A minibinder against a plant metal-dependent protein hydrolase

The surface we are looking at today was a patch of strands and loops, with a short stretch of helix at its edge, where aromatic side chains lay among charged ones. It belonged to a metal-dependent protein hydrolase from flowering plants (Mesangiospermae), or perhaps one domain of it, and a 77-residue minibinder covered it with its second and third helices.

The target sequence: LWQWKLHLFELEQELKTDPLTKYVLYEDERSKGWRVQAVSVAPDRFESRKALPEKWRGMRDDELSKETGIPGCVFIHMSGFIGGNKTYEGALEMARAALKC

The starting binder: ESALLKLLKRIMKEFYDILKENGDEDSGAADEVKDFLDFIEEKVEANPTDDTLRQGLKFFADYFGDYADELIKALNQ

Folding the sequences together gives this model.
Amino acid sequence: LWQWKLHLFELEQELKTDPLTKYVLYEDERSKGWRVQAVSVAPDRFESRKALPEKWRGMRDDELSKETGIPGCVFIHMSGFIGGNKTYEGALEMARAALKC
Amino acid sequence: ESALLKLLKRIMKEFYDILKENGDEDSGAADEVKDFLDFIEEKVEANPTDDTLRQGLKFFADYFGDYADELIKALNQ
């Protein structure tokens, strides 16, 4: 999983993309739910380029879905580095909502 | 170096096991911890230095509150 992130950073250097990618979506193999993960500033740094919104961090399940207005939310990590939704569409909505904050 | 990494991996595994044993009635809790552990491992694999491990411990501390604070005190310089 982390190998594609190294390729992402290398590709960005070559392409000089602007704006840089903020979030990636992927299916979690265990739960079959979907993750929205904030891309780090560098391969070996923990700081996110754009962490998930502070107002939603640490929230879960129905409370989170109510606050975001997005069905199927599972969690947003306290640090904002990753969040989860039961569906791809929900995770995409979470990423889109996070971009607007 | 490698001693700190072994300690971190053991602590993370024990914490994960405790969460599993207490029942994950919150459907995402165990998965959230696993995602967090994978994130730390990813960063350490990218640059296996004490600096990366210390960043991982700080990131862990931000997630696990009082437990992490006591761990950091025990490991801190």

Every structure and binding outcome here came from a prediction model, and none was measured. In each trial, a script made substitutions in the best binder so far, which I will call the template.

Trial 1 was K34E, in the binder's second helix, where the lysine lay against target R30. With this substitution, the binder was predicted to bind about equally well. The glutamate formed a salt bridge with R30, but binder D31 lost its own bridge to that arginine, so the gain may have been offset. The template stayed.

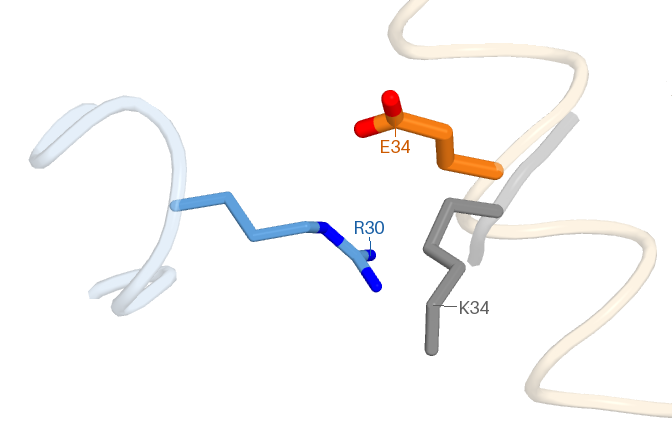
K34E beside target R30, with the old side chain in gray, the new one in orange and target residues in blue. In every panel, a dashed line is a polar contact in that particular model; only those that persist from model to model count as bonds in the text.

Trial 2 was D24S+A29L. Binder D24, in a loop, had no lasting target contact, and A29, in the second helix, only grazed target R60. In this binder, the pair boosted predicted binding and gave us a new template. The new side chains touched little more than the old, although binder Y16 and Q55 gained hydrogen bonds to target R30 and R45, respectively. The effect may have been indirect, and neither substitution can be credited alone.

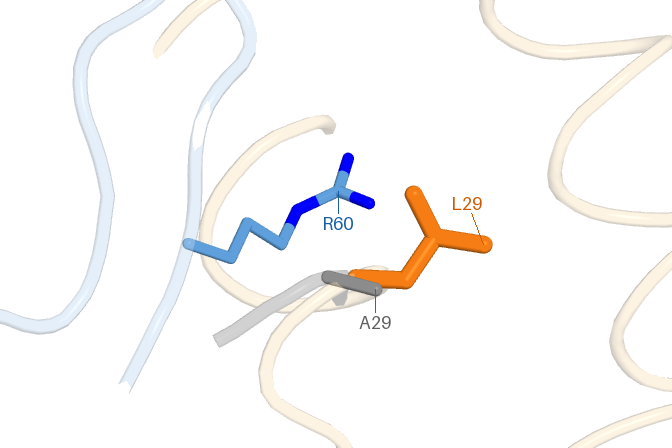
A29L beside target R60.

Trial 3 was K34Y+F36M, both in the second helix. The lysine now only brushed target R30, while the phenylalanine rested on target H77. The model said the pair strengthened the interface, and this variant became the template. The tyrosine lay against R30, the methionine reached target H77 and F81, and binder D38 gained a salt bridge to R30. A ring can cover an arginine's flat end, and methionine can bend to fit between rings, so either might have helped.

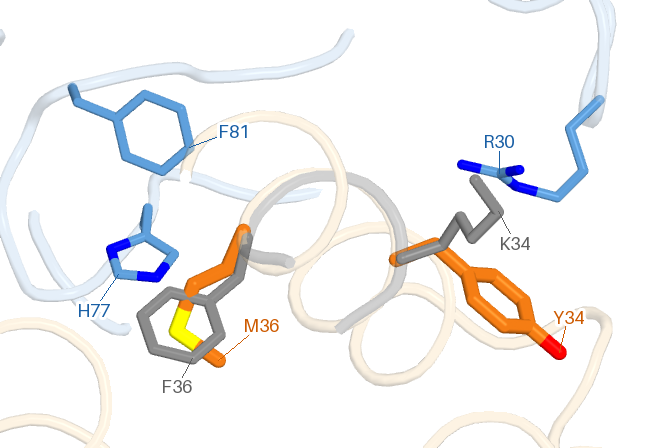
F36M and K34Y with target R30, H77 and F81.

Trial 4 was E32F. This second-helix glutamate formed a salt bridge with target R60 and touched target F75 and H77. For the binder carrying E32F, the predicted association was less favorable than the template's. The phenylalanine kept only F75, and binder M36 lost its contacts with target H77 and F81. Apparently a ring could not make up for the charge pair, and it unsettled the neighboring packing too.

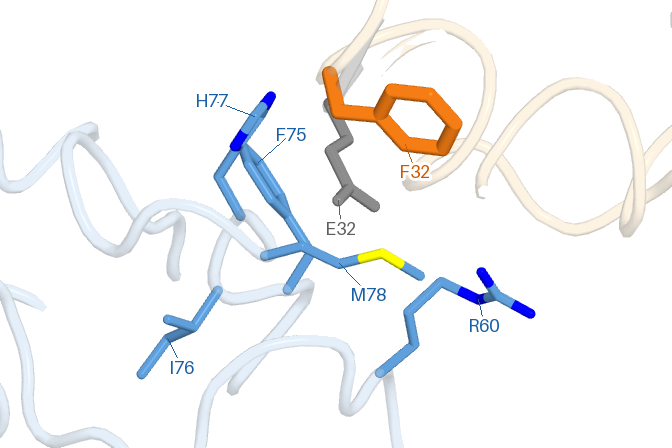
E32F with target R60, F75, I76, H77 and M78.

Trial 5 was F39L+Y63R. Binder F39, in the second helix, sat against target F46 and F81, and Y63, in the third, against target H77 and M78. The variant showed poorer predicted binding. The leucine kept both partners, while the arginine touched target H77 and S79 but left M78. Giving up aromatic surface may have loosened the fit, though we cannot say at which position.

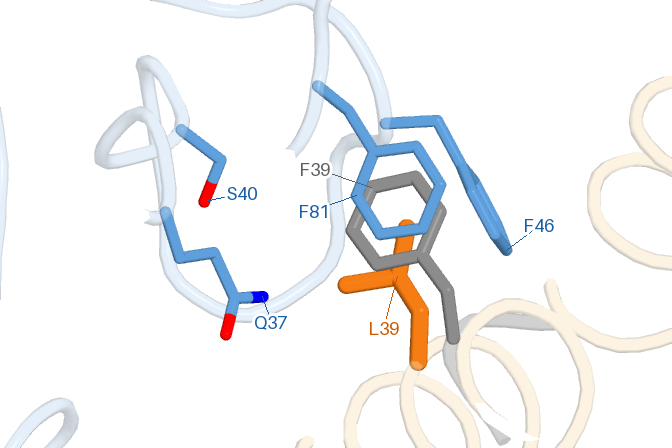
F39L with target Q37, S40, F46 and F81.

Trial 6 was E32K+M36F. Binder E32 was paired with target R60, and M36 lay against target H77 and F81. With these substitutions, the binder was predicted to bind far worse. The restored phenylalanine kept both of the methionine's partners, but the lysine lost the salt bridge and held only target F75. I suspect the positive charge near R60, since removing the acid had already hurt in trial 4, but M36F may have contributed.

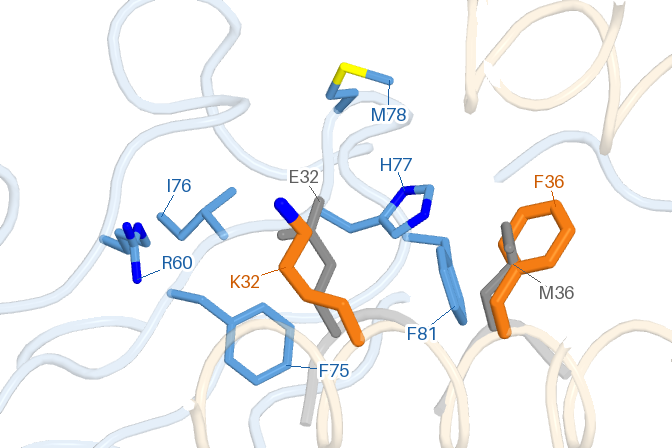
E32K and M36F with target R60, F75, I76, H77, M78 and F81.

Trial 7 was G56K, at a third-helix glycine that only just reached target F46. In this binder, the lysine sharply reduced predicted binding. The model found no reliable placement for the complex, so there were no new contacts to read. Perhaps the helix ran too close to the target here to admit a long, charged side chain.

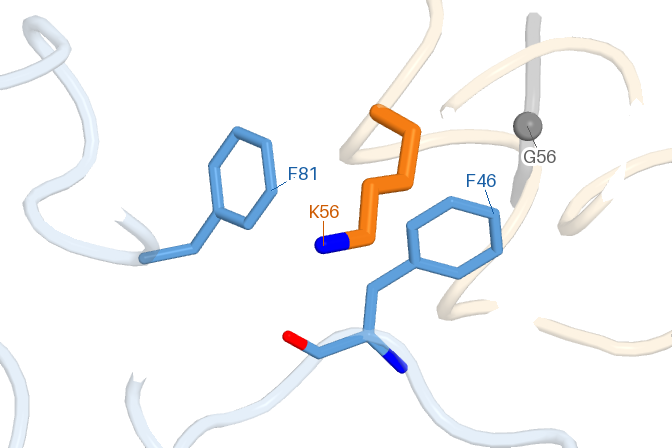
G56K, laid onto the earlier design's pose, with target F46 and F81.

Trial 8 was F59N+Y63V, both in the third helix. Binder F59 nestled among target F46, H77, S79 and F81, and Y63 covered target H77 and M78. The model said the pair weakened the interface. The asparagine scarcely reached F46, and the valine made no lasting contact. Binder F60 took up contacts with target F46, H77 and F81, but apparently could not replace the lost rings.

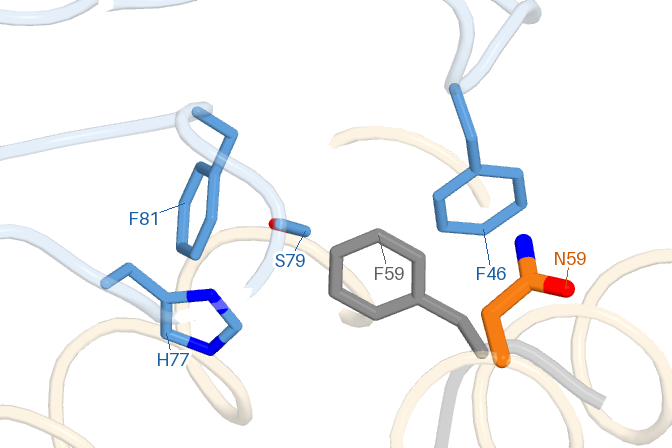
F59N with target F46, H77, S79 and F81.

Trial 9 was Y34H+F59S. Binder Y34 lay against target R30, and F59 sat in that same aromatic cluster. For the binder carrying both substitutions, the predicted association was strongly disfavored relative to the template. The histidine still touched R30, but the serine had no stable partner, and binder D51 lost its salt bridge to target R45. The space left at position 59 was the likelier cause, though it was not tested alone.

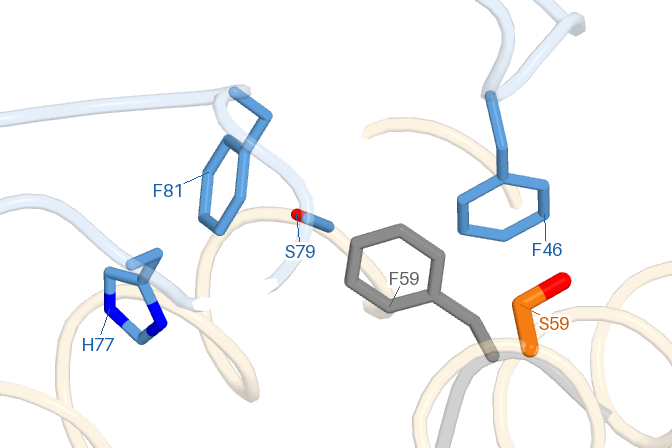
F59S with target F46, H77, S79 and F81.

Trial 10 was F59M+Y63R, replacing the binder rings that together covered target F46, H77, M78, S79 and F81. This variant showed much poorer predicted binding, and the model could not settle on how it docked. Y63R had cost less when paired with F39L, which hinted that even a hydrophobic methionine was a poor stand-in for F59.

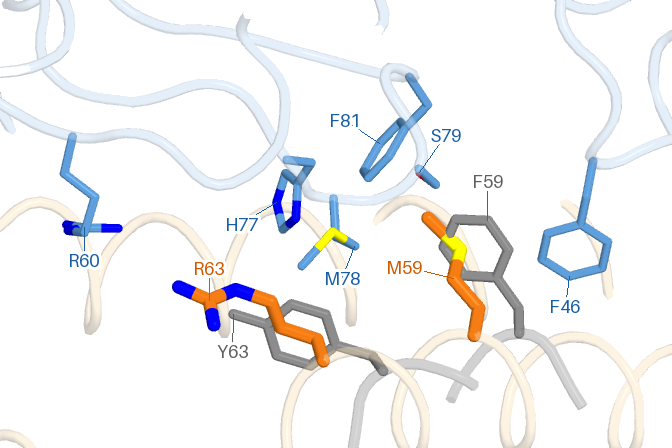
F59M and Y63R with target F46, R60, H77, M78, S79 and F81.

Trial 11 was T52H, at a third-helix threonine in faint contact with target D44 and F46. With histidine there, the binder was predicted to bind worse. The ring touched D44 and hydrogen-bonded to its backbone, while binder A46 came away from target P43. The extra bulk may have nudged this target loop, costing more than the new bond repaid.

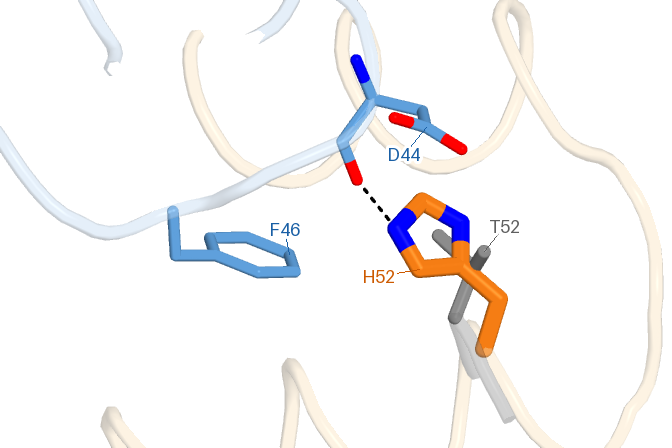
T52H with target D44 and F46.

Trial 12 was D31Q. This second-helix aspartate made a salt bridge with target R35 and also touched target F75. In this binder, D31Q boosted predicted binding, and it entered the template. The glutamine hydrogen-bonded to target S31 and R35 and still lay against F75. A longer, neutral side chain may have suited a spot with the target's acidic D28 nearby.

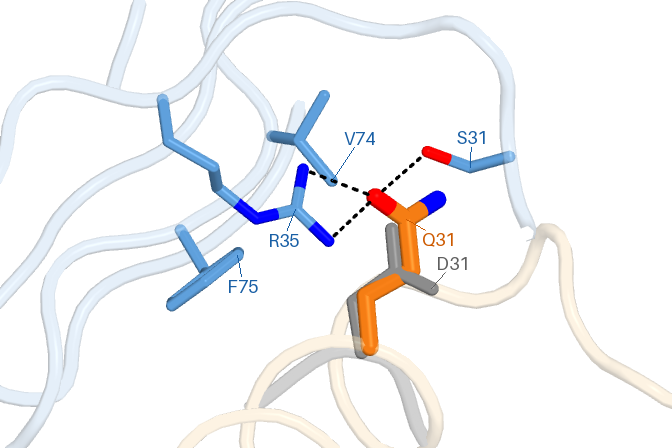
D31Q with target S31, R35, V74 and F75.

Trial 13 was E41Q, at a second-helix position with no persistent target contact. The model said it left the interface essentially intact. The glutamine found no partner either, so the charge here seemed to matter little, and the template kept E41.

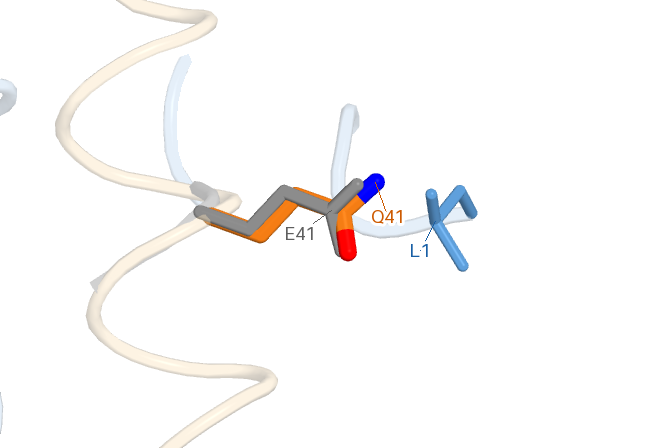
E41Q with target L1.

Trial 14 was D35S+Q55E. Binder D35, in the second helix, paired with target R35 and touched target F75 and I82, close to the like-charged target D28. Binder Q55, in the third, touched target R45 and F46 and hydrogen-bonded to R45 and the backbone of target D44 and F46. For this variant, the predicted association was less favorable than the template's. The serine kept only I82, and the glutamate gained a salt bridge to R45 while binder D51 lost its own. The backbone bonds went too, plausibly because glutamate cannot donate them, so either substitution could have hurt.

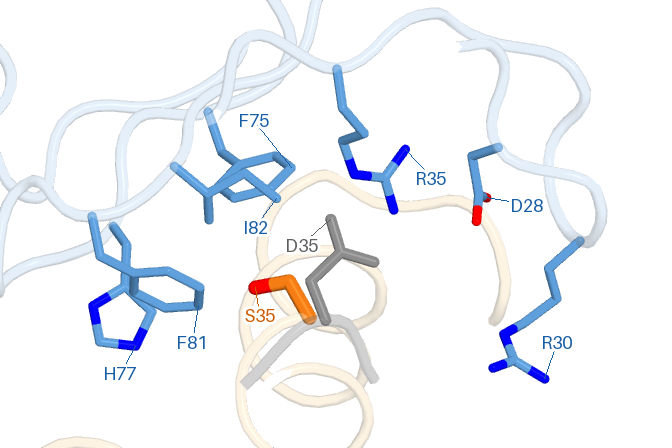
D35S with target D28, R30, R35, F75, H77, F81 and I82.

Trial 15 was I40E+Q55N. Binder I40, in the second helix, leaned on target F46, while Q55 held the loop from target D44 to F46. The variant showed far poorer predicted binding. Neither new side chain kept a lasting contact, and binder F39 lost F46 as well. Probably a charge was unwelcome beside that ring, the shorter amide could not reach the loop, or both.

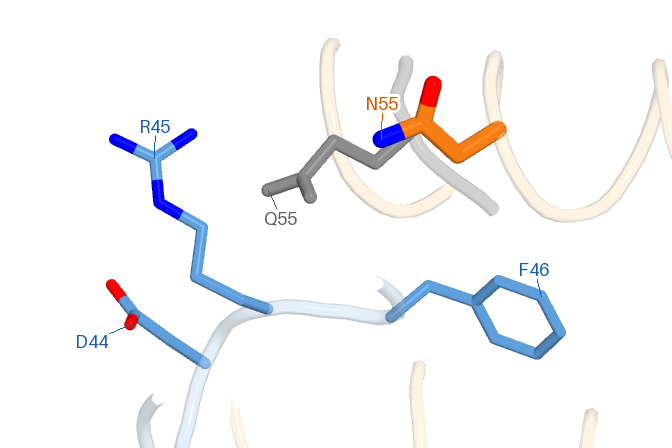
Q55N with target D44, R45 and F46.

Trial 16 was Y67L, at a third-helix tyrosine with no consistent target contact. With leucine there, the binder was predicted to bind better, and this became the template. The leucine only skimmed target R60, but binder E70 gained a salt bridge to it, the backbone of binder G28 bonded to target D61, and binder Y63 reached target S79. Removing the ring may have let this end of the binder settle closer.

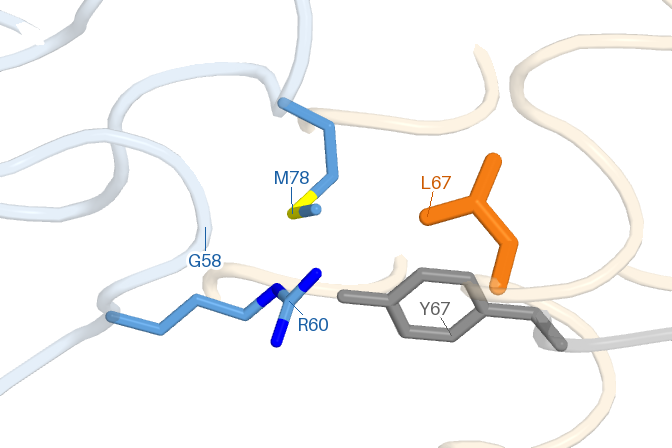
Y67L with target G58, R60 and M78.

Trial 17 was D17N, in the first helix, where the aspartate had no regular partner on the target. In this binder, it did not appreciably alter predicted binding. The asparagine also stayed clear of the target, which probably explains the indifference, and the template was unchanged.

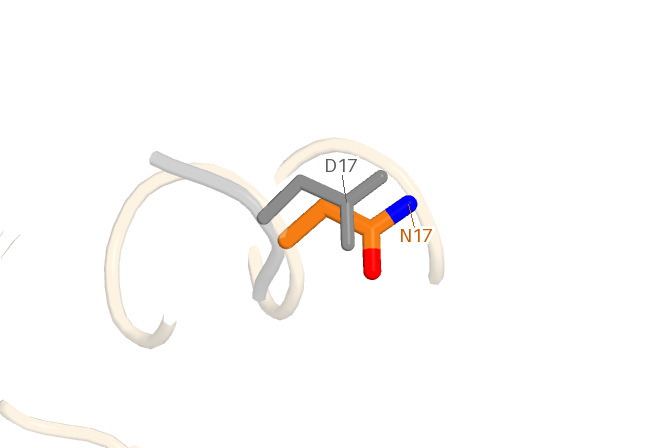
D17N, with no target residue close enough to be drawn.

Trial 18 was G28S, at a second-helix glycine whose backbone hydrogen-bonded to target D61. The model said the interface remained about as strong, so the glycine stayed. The serine hydrogen-bonded to target R60 and D61 and touched target V74. The contacts do not explain why these additions brought no clear gain.

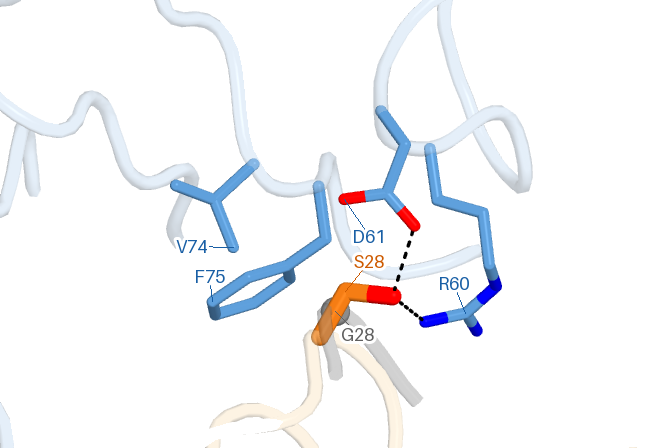
G28S with target R60, D61, V74 and F75.

Trial 19 was D35E+F59Y. Binder D35 paired with target R35 and touched target F75 and I82, while F59 lay among target F46, H77, S79 and F81. For the binder carrying both, the predicted association was far less favorable than the template's. The glutamate kept its salt bridge but lost F75, and the tyrosine hydrogen-bonded to S79 but lost H77 and F81. Its hydroxyl may have drawn the ring out of the cluster, although D35E could share the blame.

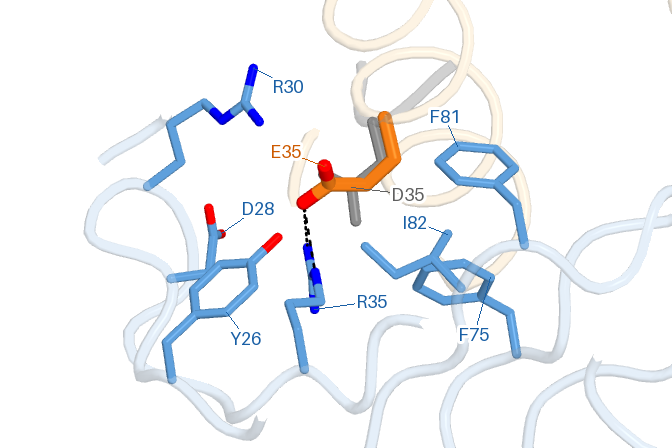
D35E with target Y26, D28, R30, R35, F75, F81 and I82.

That left the trial 16 design as the overall best, carrying D24S+A29L+D31Q+K34Y+F36M+Y67L. Its interface was modelled with confidence, and it was predicted to bind far better than the starting binder.

Its sequence: ESALLKLLKRIMKEFYDILKENGSEDSGLAQEVYDMLDFIEEKVEANPTDDTLRQGLKFFADYFGDLADELIKALNQ

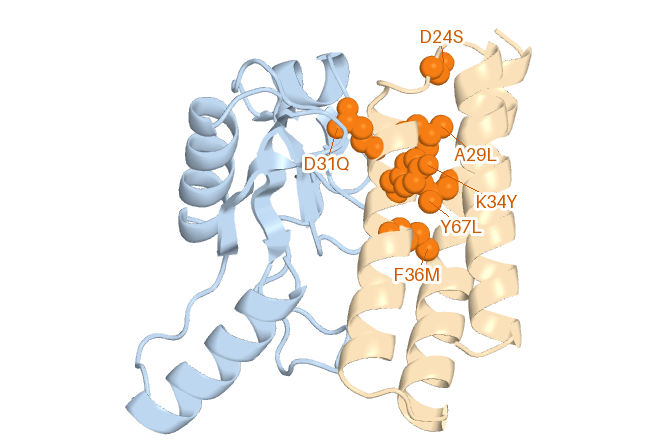
The whole final complex, with the target in pale blue, the binder in pale orange and side chains that differ from the start as orange spheres.

So what did this target want? The predictions favored a hydrophobic center, with binder F39, I40 and F59 around target F46 and F81, and binder M36 and Y63 against target H77. Every variant that replaced F59 fared worse, although each carried a second substitution.

Around that center, they favored an acid at binder position 32 for target R60 and a neutral glutamine at 31 for target R35. The best design also set binder D35 against R35, Y34 and D38 against target R30, and E70 against R60. Binder Q55 and D51 held the target loop around R45, along with K43 and N47, while binder E42 paired with target K5; those last three were never varied.

The predictions also favored leucine over tyrosine at binder position 67, and argued against a lysine at 56, a histidine at 52, or giving up the acid at 32. New hydrogen bonds and salt bridges did not reliably help, especially when established contacts were lost along the way.